# A nanobody interface on a DUF1036 protein

The target was a DUF1036 domain-containing protein from Rhodobacterales, possibly a single domain of it. The site combined strands with neighboring loops, mixing nonpolar and charged side chains with accessible backbone.

Target sequence: MGAATFFAIATPGAAIASLSLCNQSYDVLNIAIAEPHGAEFVTSGWWRVAPNQCATLRPEALQARYYYIFAADVFGNEALPGSTPMCIATGKFEIEGQQDCLIRGYLDARFYEIDTQQQDNWTVFVAPRP

Starting nanobody (VHH): QVQLVESGGGLVQPGGSLRLSCVASGFTFSYLFKNWFRQAPGKEREFVAGVFGAFDSTYYADSVKGRFTVSRDDAKNTVYLQMNSLKPEDTGVYYCKRRDLREREDLWGQGTQVTVSS

Structure prediction before any mutation:
């Protein structure tokens, strides 16, 4: 009964988050995202996600198929190694465009591509590194 | 080219204090993660303390928590390790490290010796 009672209750009708990350690794992760806004990408940071916690990165329904995530532990090791260069900064940021990061006073990092398969929501799970 | 140079090590009695410095020179744009490691003779290099610049968040190994403090001065491209209440177990070569996010490589200094003995 107990498990069936929890599954028999009607779920609330609204999605709580459209892009989320759950940290199943043993380290705190520092997260930045990139998403398309018109002809440009916009990168945003930072989210700090403790082990066994999840964070909502975007609360709205997904409007694009591809999103990009940079995730690194406290040592700077990438939890999601990727190939797409985007701009980041040392503090809180929202950066438009991915060109000329260094000339504009930013840093660059390689982001991991997430294919949401056109779903309205997506959760990225980060496992411990092998 | 980018280099990290540690300084401030020395011989100190138990209970004493030292302040280590790690100065970066050259290209510094990947200076987001700043970590301290140490290595005692015959042992593996171990994490000591670090700072992530975006949140001014600091992280410490359990063995040094409460005794060591990491800080930074970005204008001087310098990260510091204030070591208080030093114990013989803290003896080793102390290295600073940072991650080159563009090259995906760790950059290490040459190290500075810390010796805690009576």
């Amino acid at each position: 009964m107990g498990a069936a009672t929890f599954f028999a209750i009607a779920t609330p009708g609204a999605a709580i988050a459209s892009l989320s990350l759950c940290n199943q690794s043993y380290d705190v992760l520092n997260i930045a995202i990139a998403e398309p806004h018109g002809a440009e990408f916009v990168t945003s940071g930072w989210w700090r996600v403790a082990p066994n916690q999840c964070a909502t990165l975007r609360p709205e329904a997904l409007q694009a198929r591809y999103y990009y995530i940079f995730a690194a532990d406290v040592f700077g090791n990438e939890a999601l190694p990727g190939s797409t260069p985007m701009c980041i900064a040392t503090g809180k940021f929202e950066i438009e465009g991915q060109q000329d990061c260094l000339i504009r006073g930013y840093l660059d990092a390689r982001f991991y591509e997430i294919d949401t398969q056109q779903q309205d929501n997506w959760t990225v799970f980060v496992a411990p590194r092998p | 080219q980018v280099q990290l140079v540690e300084s401030g090590g020395g011989l100190v009695q138990p209970g004493g204090s030292l302040r280590l410095s790690c100065v970066a020179s050259g290209f510094t744009f990947s200076y987001l993660f700043k970590n301290w490691f140490r290595q005692a003779p015959g042992k593996e290099r171990e994490f000591v303390a670090g700072v992530f610049g975006a949140f001014d968040s600091t992280y410490y190994a359990d063995s040094v928590k409460g005794r060591f403090t990491v800080s930074r001065d970005d204008a001087k491209n310098t990260v510091y390790l204030q070591m208080n209440s030093l114990k013989p177990e803290d003896t080793g070569v102390y290295y600073c490290k940072r991650r080159d996010l563009r090259e995906r490589e760790d950059l290490w200094g040459q190290g500075t010796q810390v010796t805690v003995s009576s």

Numbering runs sequentially along each chain, not by an antibody scheme. All structures and binding effects described here were computed, not measured. Each trial mutated the incumbent, the best binder up to that point.

## The surface around Trp46 and its flanks

Trial 1, A54V/R104I, gave a large predicted loss. In CDR2, Ala54 had rested on target Trp46 and formed a backbone hydrogen bond with Thr90. In CDR3, Arg104 had made a salt bridge to target Glu78 and a hydrogen bond to the Gly82 backbone. Isoleucine can make neither, a plausible cost, although the variant could not be placed reliably.

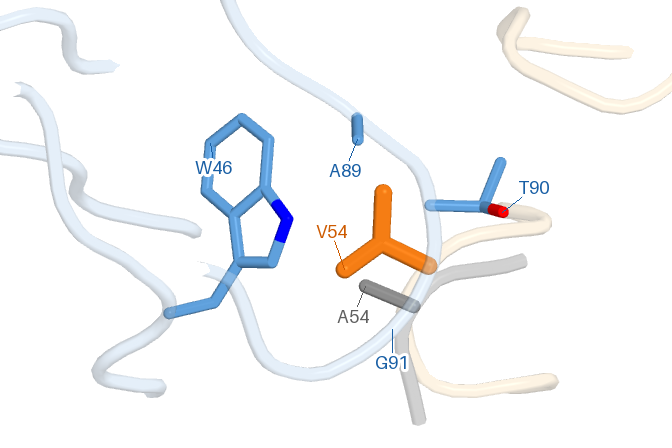
A54V (old side chain gray, new orange) beside target Trp46 and Thr90 (blue). Only one of the repeated predictions is pictured each time, with dashes for its possible hydrogen bonds; only those that persist from model to model count as bonds in the text.

In trial 2, F29V/N35D was computed to be strongly unfavorable. Binder Phe29 had leaned on target Leu102, while Asn35, also in CDR1, grazed Val74 and Phe75. No dependable complex emerged; a negative charge beside those nonpolar residues may have been costly.

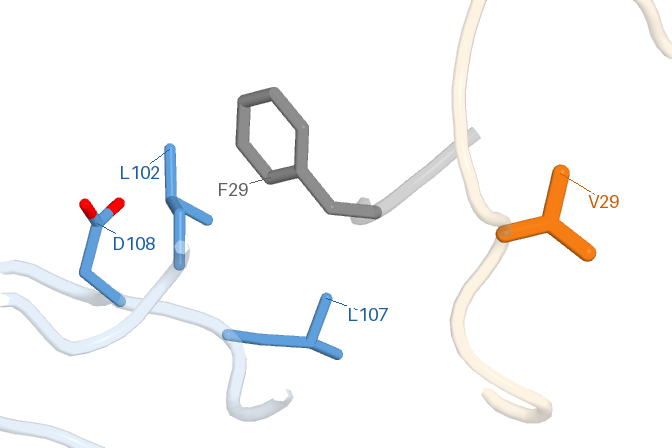
F29V, overlaid on the earlier pose, near target Leu102 and Leu107.

F33P/F52Q, in trial 3, was predicted to be severely damaging. Binder Phe33 had covered target Ala72 and Gly76, and Phe52 had lain against target Asn30 and Trp46. The binding mode became uncertain. Proline constrains the backbone and glutamine replaces a nonpolar ring with an amide, so either could have disturbed this packing.

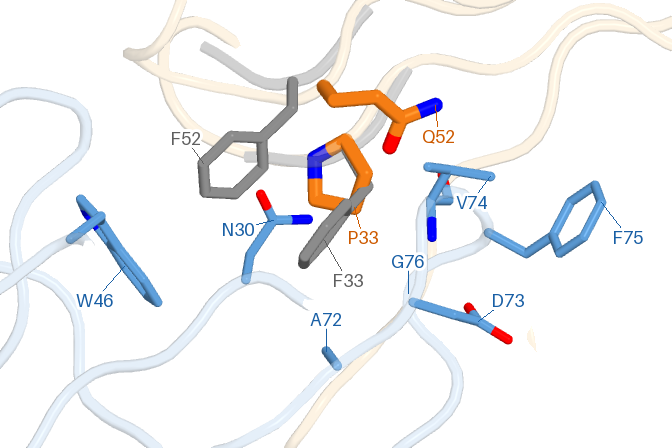
F33P/F52Q, overlaid on the earlier pose, with target Asn30, Trp46, Ala72 and Gly76.

## The Glu78 edge

Trial 4 introduced F33N/R104K, which was predicted to bind far more weakly. No trustworthy geometry resulted. Asparagine put a polar group where the binder had met target Ala72 and Gly76. Lysine kept the charge at position 104 but lacks arginine's forked guanidinium, perhaps needed to engage Glu78 and Gly82 together.

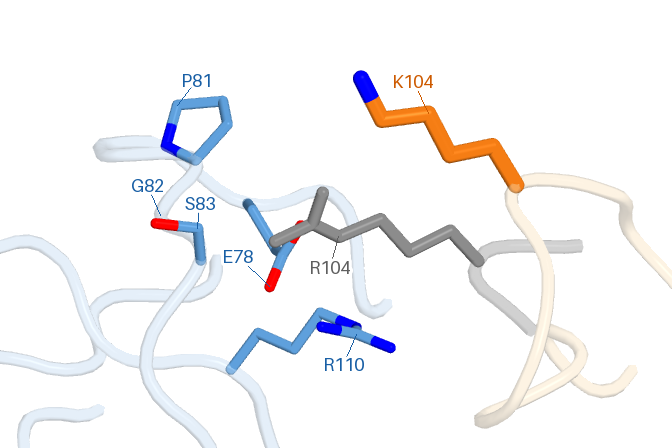
R104K, overlaid on the earlier pose, with target Glu78, Gly82 and Arg110.

A large predicted loss followed F52Y/R104Q in trial 5. Tyrosine added a hydroxyl to the ring beside target Trp46. Glutamine removed the charge paired with Glu78, though also a possible repulsion from target Arg110. With the complex unresolved, these effects could not be separated.

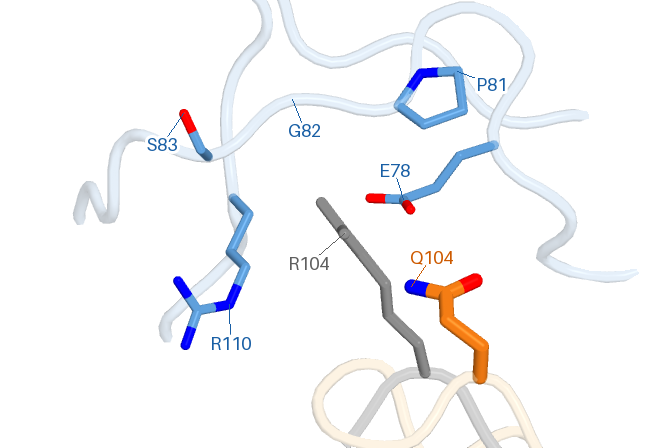
R104Q, overlaid on the earlier pose, with target Glu78, Gly82 and Arg110.

## The Thr90 loop

Trial 6, S30N/A54T, produced a large predicted gain. Binder Ser30 had only brushed target Leu107, whereas the new asparagine packed against Thr90. Thr54 lay lightly against Thr90 and Gly91, without alanine's Trp46 contact or backbone bond. Binder Tyr59 gained a hydrogen bond to target Asn30, while Phe55 left Trp47 and Arg48. Small polar residues may suit this loop, but neither mutation was tested alone. Both were carried forward.

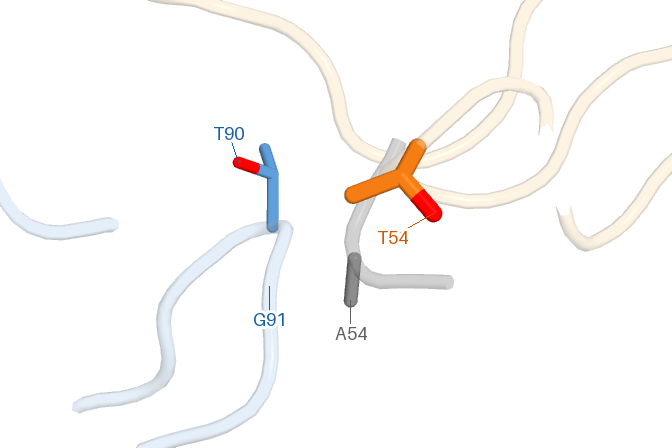
A54T beside target Thr90 and Gly91, with the old binder overlaid on the new pose.

In trial 7, N30S/F33Y was predicted to be highly damaging. It withdrew the asparagine from target Thr90 and added a hydroxyl near Ala72 and Gly76, leaving no credible placement. Since the starting binder had docked with Ser30, tyrosine was the likelier cause, though this remained an inference.

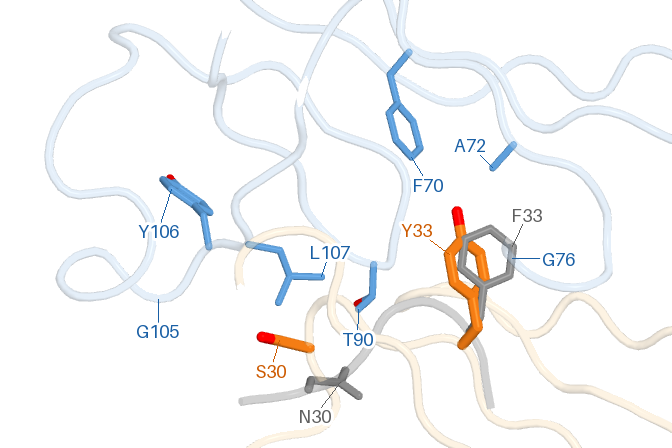
N30S/F33Y, overlaid on the earlier pose, with target Ala72, Gly76 and Thr90.

## The Val74–Gly76 loop and neighboring strands

F29S/R99V, in trial 8, was computed to be very unfavorable. Ser29 lost phenylalanine's contact with target Leu102. In CDR3, Arg99 had packed on target Gly76, but the shorter valine only skimmed Phe75 and Gly76. Binder Tyr59 also parted from target Asn30 and Arg48, suggesting that the disturbance spread.

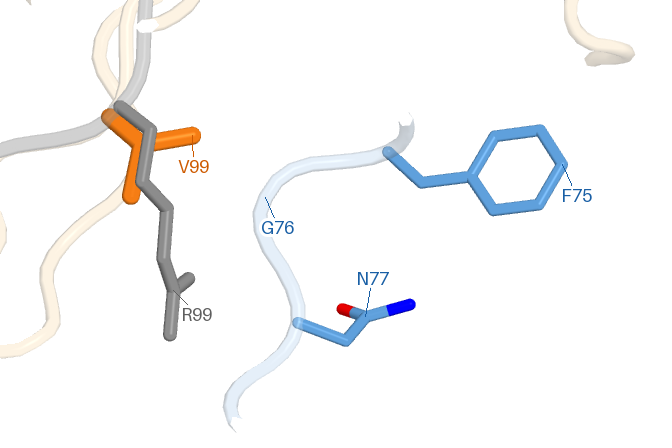
R99V beside target Phe75 and Gly76.

Trial 9, Y59N/R102K, was predicted to bind much more weakly. In CDR2, Tyr59 had spanned target Val28, Arg48 and Val74 while hydrogen bonding to Asn30; asparagine retained only Val74. In CDR3, Lys102 still touched target Asp108 and made a backbone hydrogen bond to Arg110, but lacked the original salt bridge. Both replacements probably had too little reach.

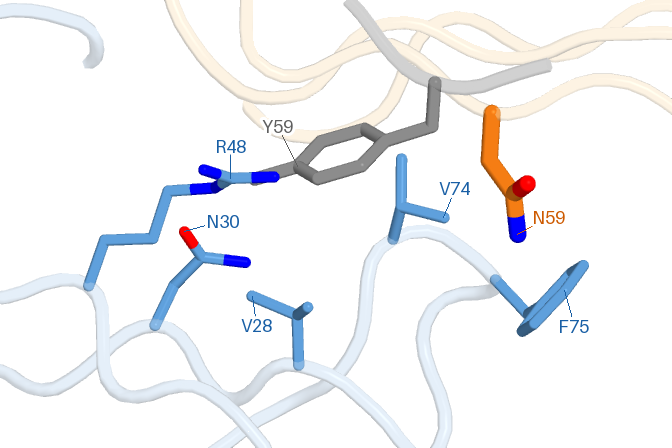
Y59N among target Val28, Asn30, Arg48 and Val74.

For trial 10, L101Q/R104Q, the result was a large predicted loss. Binder Leu101 had sat against target Phe70 and Ala109, nonpolar partners for which an amide seemed ill suited. Position 104 also gave up the charge facing Glu78, and the arrangement of the complex was left in doubt.

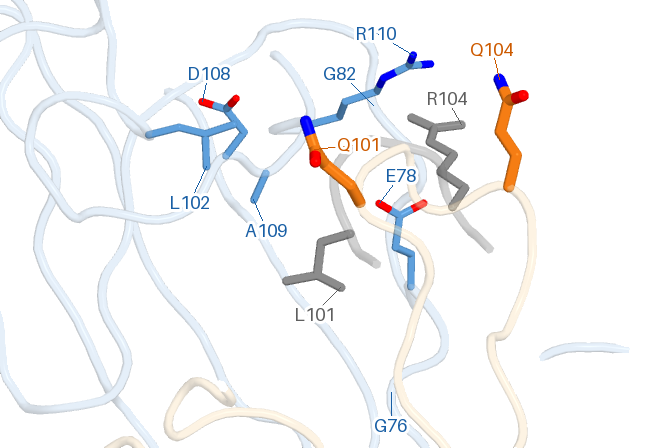
L101Q/R104Q, overlaid on the earlier pose, with target Glu78, Ala109 and Arg110.

Trial 11, F33L/K34Q, was predicted to be advantageous. Leu33 packed on target Phe75 and Gly76, whereas phenylalanine had touched Ala72 and Gly76. Binder Phe52 now reached Ala72, Asn35 settled against Phe75, and Thr54 hydrogen bonded to the Gly91 backbone, although Leu32 left Thr90. A smaller hydrophobic residue may have let its neighbors fit more closely. Position 34 made no stable target contact in either form, but an indirect contribution remained possible. This variant became the incumbent.

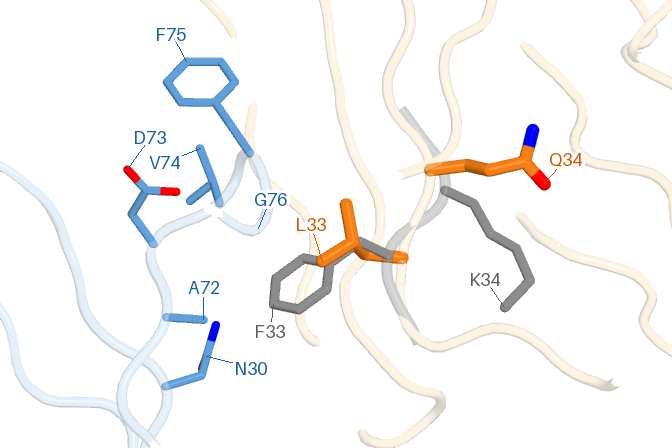
F33L/K34Q near target Ala72, Phe75 and Gly76.

## The Trp46–Phe70 patch and its surroundings

In trial 12, L32R/L101F was computed to be strongly unfavorable. Binder Leu32 had nestled against target Trp46 and Phe70, while Leu101 by then touched Phe70 and nearby residues only lightly. The variant had no well-defined orientation. Burying a charge or crowding the patch with another ring could have been responsible.

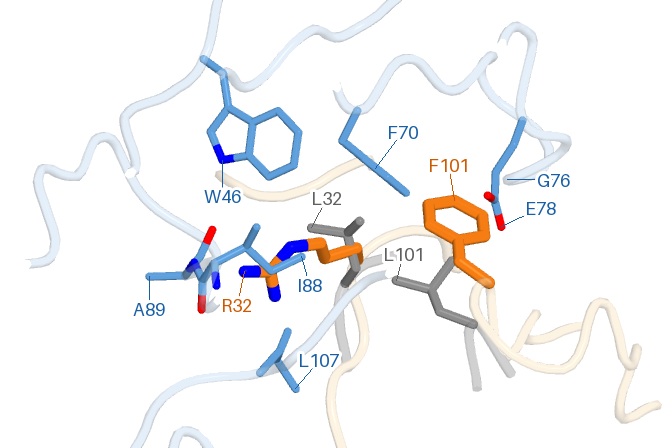
L32R/L101F, overlaid on the earlier pose, with target Trp46 and Phe70.

F29E/G53S brought a large predicted loss in trial 13. Binder Phe29 no longer had a persistent target contact, yet glutamate reached Leu102. Gly53 had grazed target Thr90, and serine brushed Trp46 and Gly91 as well. Meanwhile, binder Leu33, Asn35 and Phe52 lost their packing on Gly76, Phe75 and Ala72, respectively. The added contacts did not explain the result; serine may have displaced CDR2.

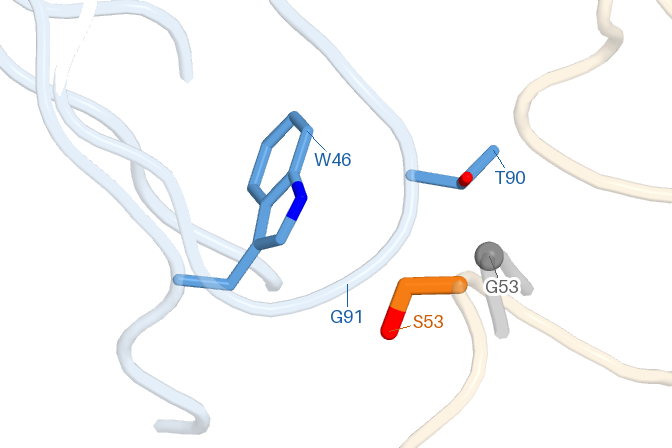
G53S beside target Trp46, Thr90 and Gly91.

Trial 14, N30T/F52I, was predicted to be severely damaging. In the incumbent, binder Asn30 lay on target Leu107, and Phe52 spanned target Asn30, Trp46 and Ala72. No convincing complex was obtained. Isoleucine kept the hydrophobicity but not the flat ring, suggesting that shape mattered, although threonine could have contributed.

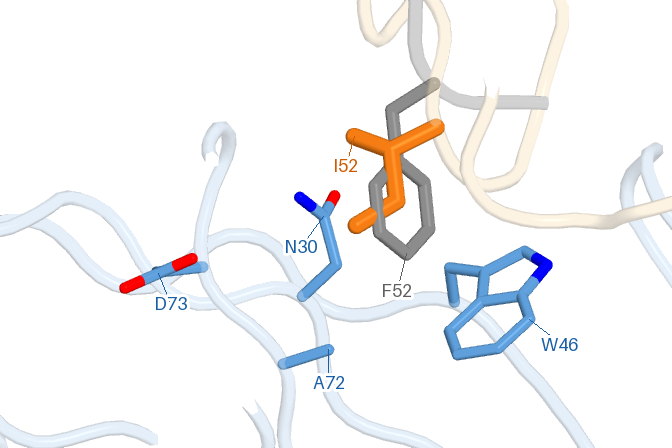
F52I, overlaid on the earlier pose, with target Asn30, Trp46 and Ala72.

With L32N/Y59K, in trial 15, the binder was predicted to bind far more weakly. Position 32 lost target Trp46 and Phe70, and position 59 lost Val28, Asn30, Arg48 and Val74. The nanobody shifted, pulling Leu33 off Phe75 and Gly76 and breaking Asn35's hydrogen bond to the Val74 backbone. The polar replacements apparently could not reproduce the packing that held it in place.

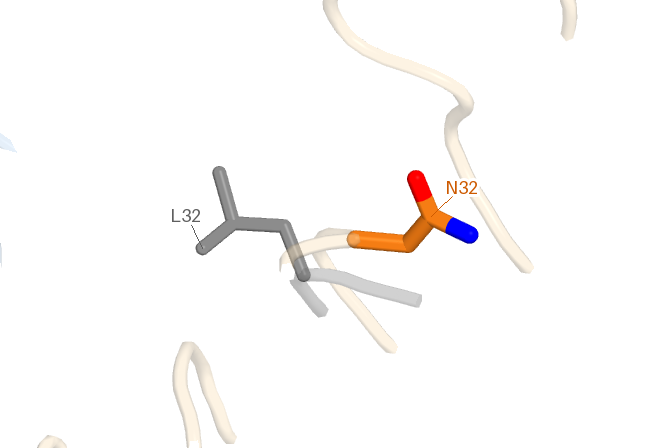
L32N, with the old binder overlaid on the new pose and no target residue near enough to draw.

## What the target asked of a binder

The best design came from trial 11 and carried S30N/F33L/K34Q/A54T. Its interface was modelled with confidence and represented a large predicted gain over the start.

Final sequence: QVQLVESGGGLVQPGGSLRLSCVASGFTFNYLLQNWFRQAPGKEREFVAGVFGTFDSTYYADSVKGRFTVSRDDAKNTVYLQMNSLKPEDTGVYYCKRRDLREREDLWGQGTQVTVSS

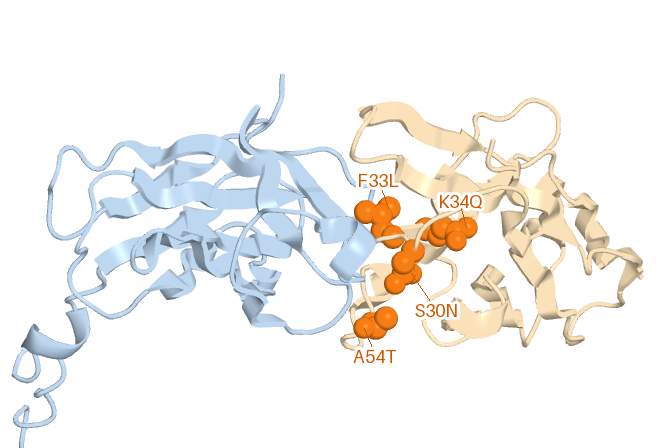
The final complex, with the target pale blue, the binder pale orange and the changed side chains as orange spheres.

The predictions favored a hydrophobic center. Binder Leu32 and Phe52 met target Trp46, while Leu33 and framework Phe37 and Phe47 gathered around Phe75, whose backbone hydrogen bonded to binder Lys97. Tyr59 supplied both a broad ring and a hydrogen bond to target Asn30. At the margins, the favored side chains were polar: Asn30 beside target Leu107, Thr54 bonding to the Thr90–Gly91 backbone, and Arg102 and Arg104 pairing with target Asp108 and Glu78.

Because mutations came in pairs, individual preferences remained inferences. The predictions argued against polar or charged residues at binder positions 32 and 33, proline at 33, a charge at 35 and a side chain at 53. They favored keeping Phe29, Phe52, Tyr59, Leu101 and the arginines at 99, 102 and 104, with even the conservative replacements tried among these best avoided.